The target is an HTH arsR-type domain-containing protein from bacteria.

Target sequence: MTQDTEKIFKALSDKNRLRILKMLEVRPLCGCELSHVLNIVHSAISRRLKILTEAGLITRNRDGSFILYSLNVGTNSPVASCQLGILRGWMNDDFQIIDDRKKLLTINRHQFSSAHSRSAN

Starting antibody Fv, numbered sequentially along each chain: VH: EVQLVESGGGLVQPGGSLRLSCAASGFTIYGFEMHWVRQAPGKGLEWVASINQFGGFKSYADSVKGRFTISADTSKNTAYLQMNSLRAEDTAVYYCARFPDDDSDNDDEDGDYWGQGTLVTVSS VL: DIQMTQSPSSLSASVGDRVTITCRASQSIDEELAWYQQKPGKAPKLLIYSAKKLASGVPSRFSGSRSGTDFTLTISSLQPEDFATYYCQQLDSWPLTFGQGTKVEIK

All structures and binding outcomes here are model predictions, and none has been measured.

With VL D30E, the complex is predicted to be about as tightly bound as the starting design, our initial reference. In CDR-L1, D30 forms a salt bridge with target R17 while sitting near the like charge of target D14. The longer glutamate keeps both, rests against D14 and also pairs with target R48, while VH F54 picks up target R118. The extra contacts bring no clear benefit, so D30 stays.

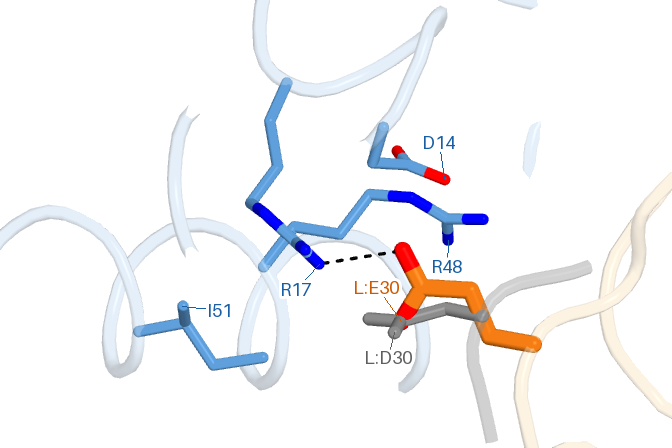
VL D30E near target D14, R17 and R48, with the old side chain in gray, the new one in orange and target residues in blue. Dashes in these pictures mark polar contacts in a single prediction; the discussion ignores those that don't recur across predictions.

Owing to VL W94D, the modelled complex weakens drastically. In the reference, this CDR-L3 tryptophan lies against target N39 and V41, and hydrogen bonds to N39 through the backbone. With aspartate, no reliable binding arrangement emerges. A small, charged side chain probably cannot replace the broad ring that covers this target loop and may help hold the backbone in place.

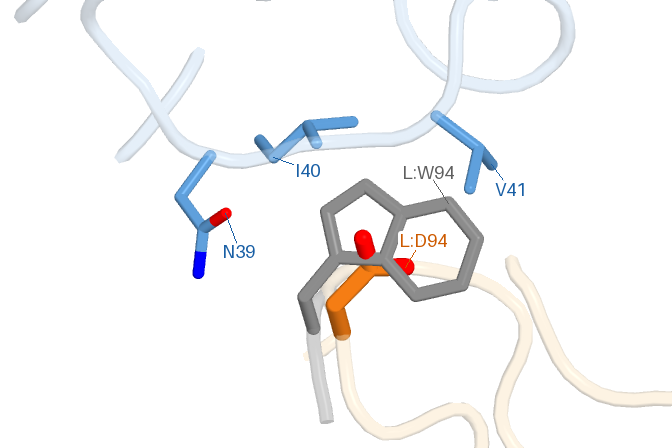
VL W94D beside target N39, I40 and V41.

For VH D102N, the predicted effect on binding is neutral, and the reference is unchanged. The CDR-H3 aspartate has a salt bridge to target R47, which the uncharged asparagine only grazes. That charge pair looks dispensable, perhaps because VL E32 also pairs with R47.

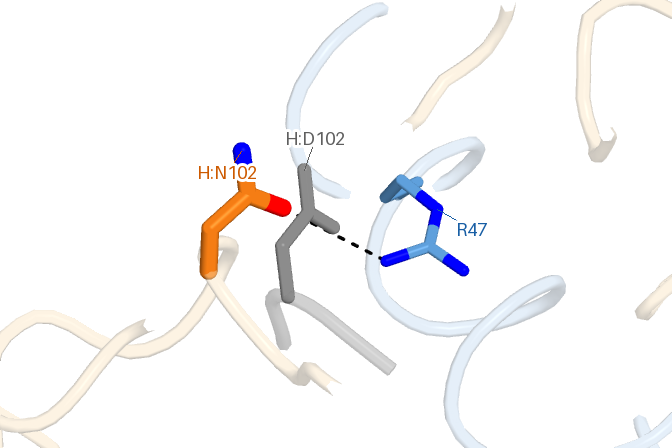
VH D102N next to target R47.

With VL S28T+L96F, the complex is predicted to be far more loosely bound. In the reference, S28 in CDR-L1 just brushes target D14, and L96 in CDR-L3 makes a hydrophobic contact with target V41. The variant has no dependable docked structure. Crowding of V41 by the larger phenylalanine is plausible, but neither swap is tested alone, and both are dropped.

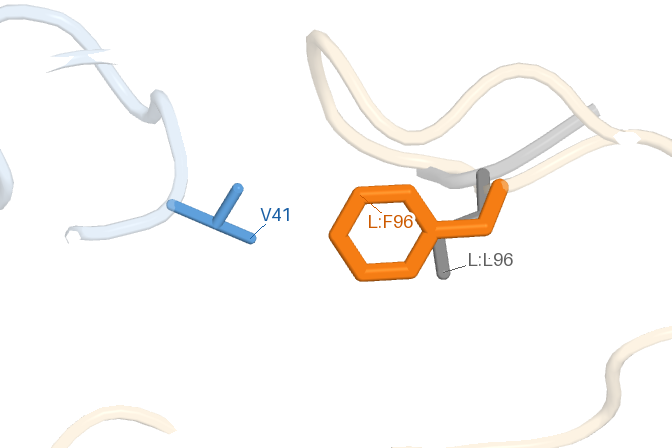
VL L96F beside target V41.

Owing to VL S93D, predicted binding weakens. The CDR-L3 serine only skims target N39, I40 and V41, whereas the aspartate presses against I40 and the antibody repositions. VH D105 gains a salt bridge to target R60, but the backbone hydrogen bond from VL D92 to V41 goes, as does one from VL W94 to N39. A charge against hydrophobic I40 may be unsettling its neighbors' grip on the loop.

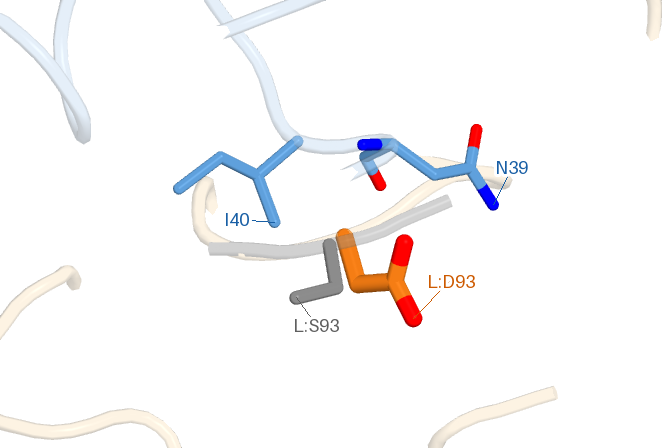
VL S93D with target N39 and I40.

For VL I29K+S93D, the computed verdict is strongly unfavorable. Reference I29, in CDR-L1, has only a glancing contact with target R48, and S93 again starts in light contact with the target loop. The variant yields no trustworthy complex. Since S93D alone does less damage, the lysine seems to add to it, possibly by placing a positive charge near R48 or disturbing the fold of CDR-L1.

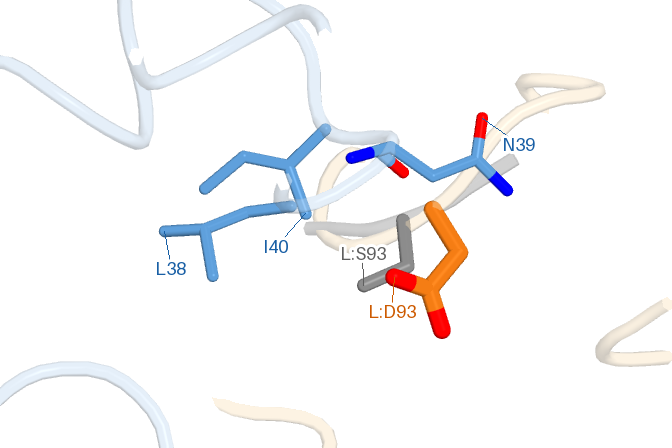
VL S93D alongside target L38, N39 and I40.

With VH F54M + VL D92G, the model gives a more loosely bound complex. F54 in CDR-H2 rests on target H116; in the altered binding orientation, methionine meets target F66 and forms backbone hydrogen bonds with target S114. VH D101 also gains a hydrogen bond to target S46.

In CDR-L3, however, glycine gives up D92's salt bridge to target R48 and its backbone bond to target V41, leaving a faint touch on target I40. The VL D30 bridge to target R17 and a VL W94 bond to target N39 disappear too. These losses may outweigh the gains, though the swaps cannot be judged separately.

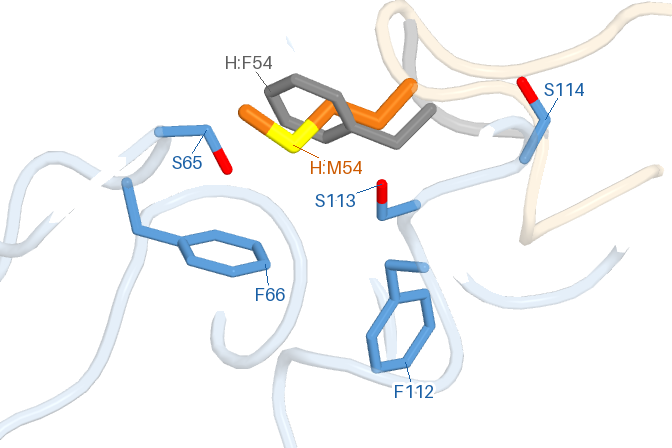
VH F54M near target F66, F112 and S114, with the old binder laid onto the new pose.

After VH F54V+D103R, the complex is predicted to hold about as well as before, so neither swap is kept. F54 touches target H116, and D103 in CDR-H3 lies against target S46 and R47. Neither replacement finds a consistent partner, and the antibody sits somewhat differently. Even with a charge reversal, little changes overall, suggesting that these side chains are not essential here.

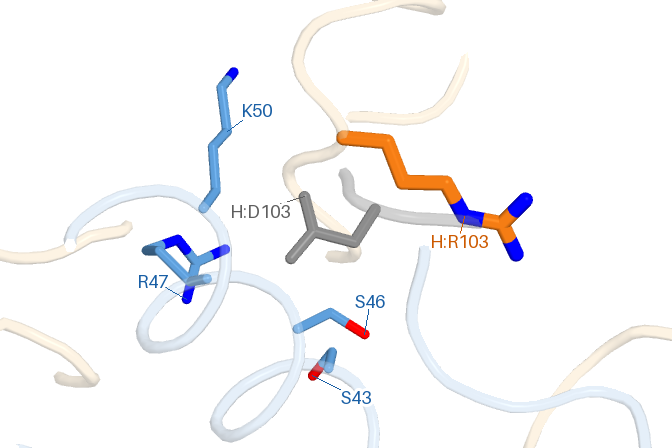
VH D103R near target S43, S46, R47 and K50.

For VH G56N + VL S93I, the predicted effect is favorable, and this variant becomes the reference. G56 in CDR-H2 has no lasting contact, while asparagine reaches target A115. Isoleucine at VL 93 stays in light contact with target N39 and I40, and VL D30 now rests against target D14. An uncharged residue may suit the spot beside I40 better than aspartate does, but these small changes do not reveal which swap helps.

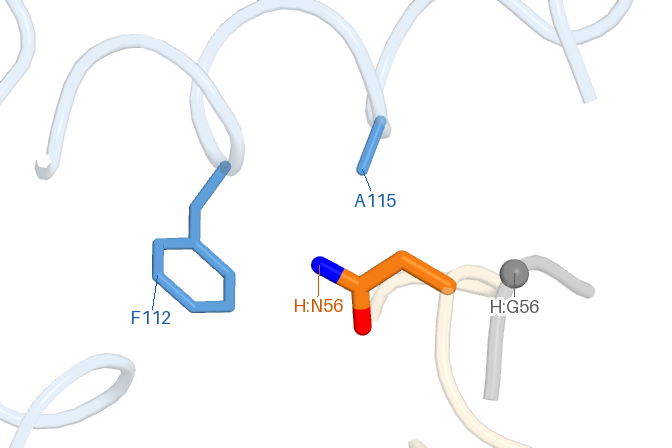
VH G56N with target F112 and A115.

With VH F57L + VL D30E, modelled binding is about as tight as in the new reference, which stands. In CDR-H2, F57 just grazes target N39, whereas leucine contacts target F112. VL D30 pairs with both target R17 and R48 in this reference; glutamate keeps only R17 and remains against target D14. VH D102 also loses its contact with target R47. Again, lengthening the acid at VL 30 shows no evident advantage.

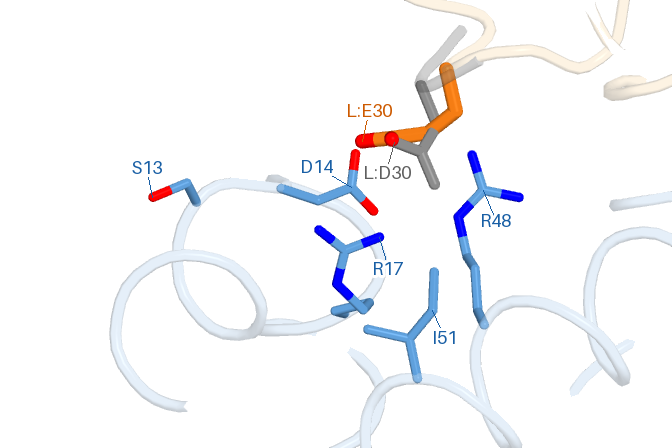
VL D30E among target D14, R17 and R48.

Owing to VL D92S, the predicted complex weakens sharply. Aspartate here combines a salt bridge to target R48 with a backbone hydrogen bond to target V41, and with serine the model cannot place the antibody reliably. Serine could still make the backbone bond in principle, so the aspartate side chain itself appears to matter.

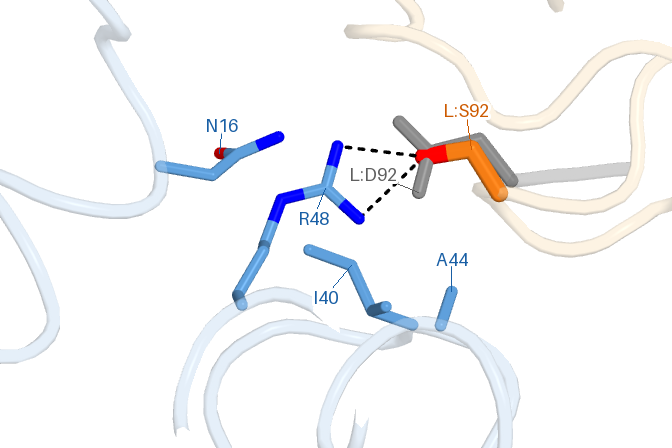
VL D92S near target N16, I40, A44 and R48.

For VH G55Y, the computed call is favorable, and it joins VH G56N and VL S93I in the reference. This CDR-H2 glycine makes no regular contact, but tyrosine lays its ring against target C32 and H42. The antibody adjusts, and VH F57 also settles against H42. In exchange, VH Q53 loses its hydrogen bond and contact with H42, and VH F54 leaves C32. Aromatic cover of this cysteine and histidine patch is apparently worth more than what it displaces.

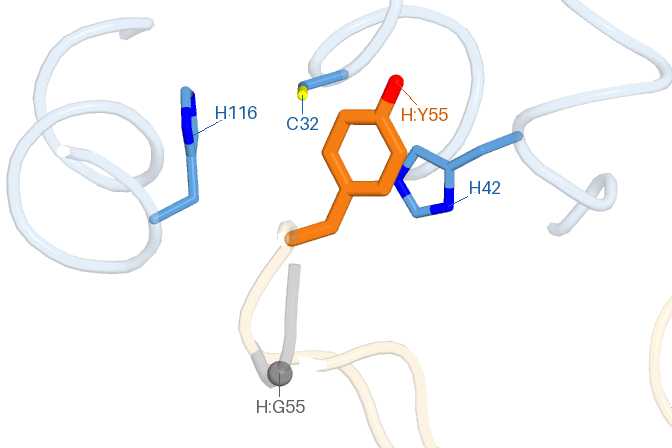
VH G55Y with target C32, H42 and H116, the old binder laid onto the new pose.

With VL D92E, the complex is expected to be much more loosely bound, and the swap is discarded. Glutamate retains the salt bridge to target R48 and the backbone bond to target V41, and adds a hydrogen bond to target N16 and contact with target I40. Those contacts do not explain the drop. Taken with the serine and glycine variants, it suggests that this site needs aspartate's particular length as well as its charge.

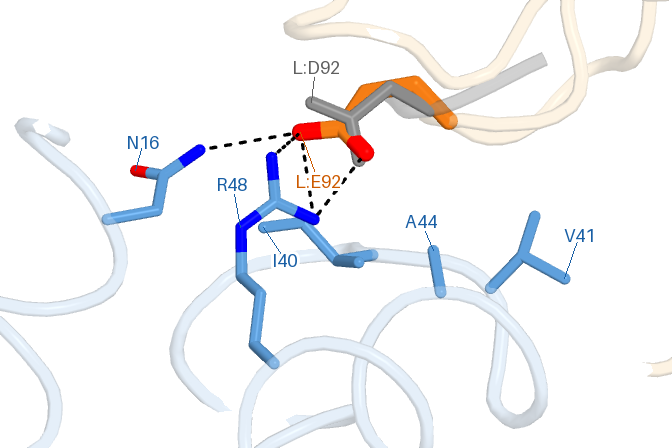
VL D92E among target N16, I40, V41 and R48.

After VH D103E, predicted binding stays much as it is, and the reference keeps aspartate. D103 now hydrogen bonds to target S46 and lies against S46 and R47. Glutamate preserves the S46 interactions while trading R47 for target S43. As the earlier arginine variant suggests, this position seems tolerant.

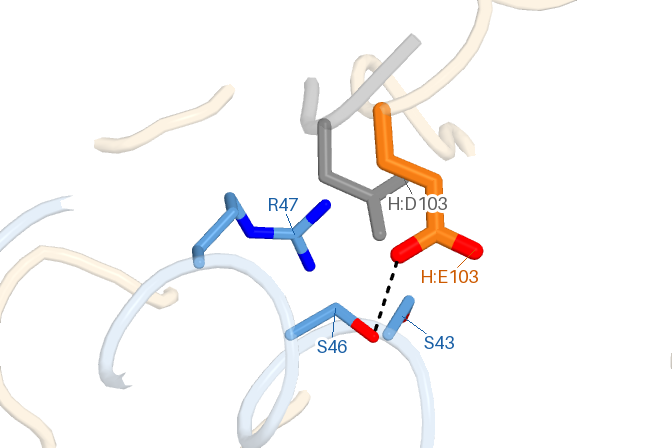
VH D103E beside target S43, S46 and R47.

For VH D101Y + VL E32Y, the prediction is heavily unfavorable. Both acids, in CDR-H3 and CDR-L1 respectively, form salt bridges with target R47 in the reference, and E32 also touches target A44. VH Y101 instead meets target S43, while VL Y32 lies against A44, R47 and R48. VH D105 gains a bridge to target K50, but VL K53 ends up near the like charge of R47. Stripping R47 of its acidic partners is the likely cost, though each swap's share is unknown.

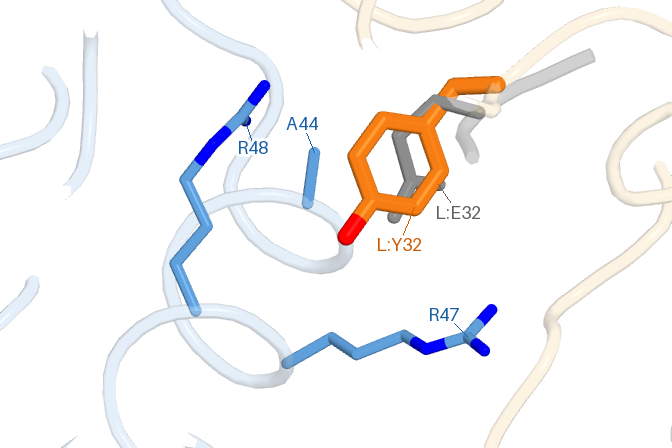
VL E32Y against target A44, R47 and R48.

The best design overall carries VH G55Y+G56N and VL S93I. It is predicted to bind far better than the starting antibody, with moderate confidence in the modelled interface.

Final sequence: VH: EVQLVESGGGLVQPGGSLRLSCAASGFTIYGFEMHWVRQAPGKGLEWVASINQFYNFKSYADSVKGRFTISADTSKNTAYLQMNSLRAEDTAVYYCARFPDDDSDNDDEDGDYWGQGTLVTVSS VL: DIQMTQSPSSLSASVGDRVTITCRASQSIDEELAWYQQKPGKAPKLLIYSAKKLASGVPSRFSGSRSGTDFTLTISSLQPEDFATYYCQQLDIWPLTFGQGTKVEIK

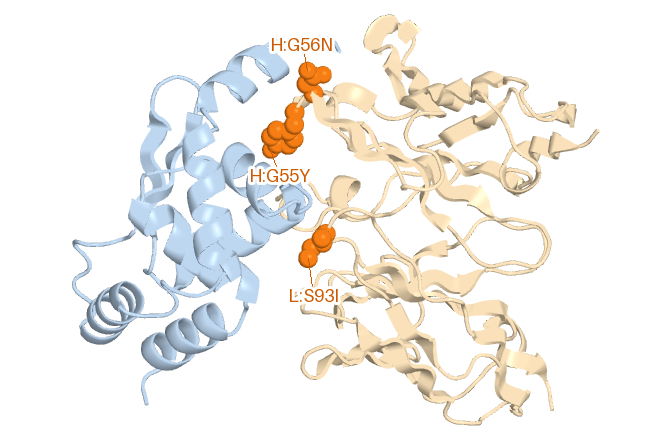
The final complex, with the target in pale blue, the binder in pale orange and side chains that differ from the start as orange spheres.

Against this target, the predictions favor acids facing its arginines: VL D92 at R48, VL E32 and VH D101 at R47, and aspartate or glutamate at VL 30 for R17. Position 92 looks the most exacting, since even glutamate fares badly. VH 102 and 103 are more forgiving.

At the target loop from N39 to V41, the predictions favor the large ring of VL W94, intact backbone hydrogen bonds from VL 92 and 94, and an uncharged residue at VL 93. At target C32 and H42, they favor aromatic cover from VH Y55, with VH F57 alongside. VH N56 and VL I93 are supported only as a pair.

They argue against aspartate at VL 93 or 94 and against replacing VH D101 and VL E32 together with tyrosines. VL I29K and L96F also warrant caution, although each is seen only with another swap. Extra contacts alone do not reliably improve predicted binding, so preserve the CDR-L3 fit and the acids around R47 and R48 first.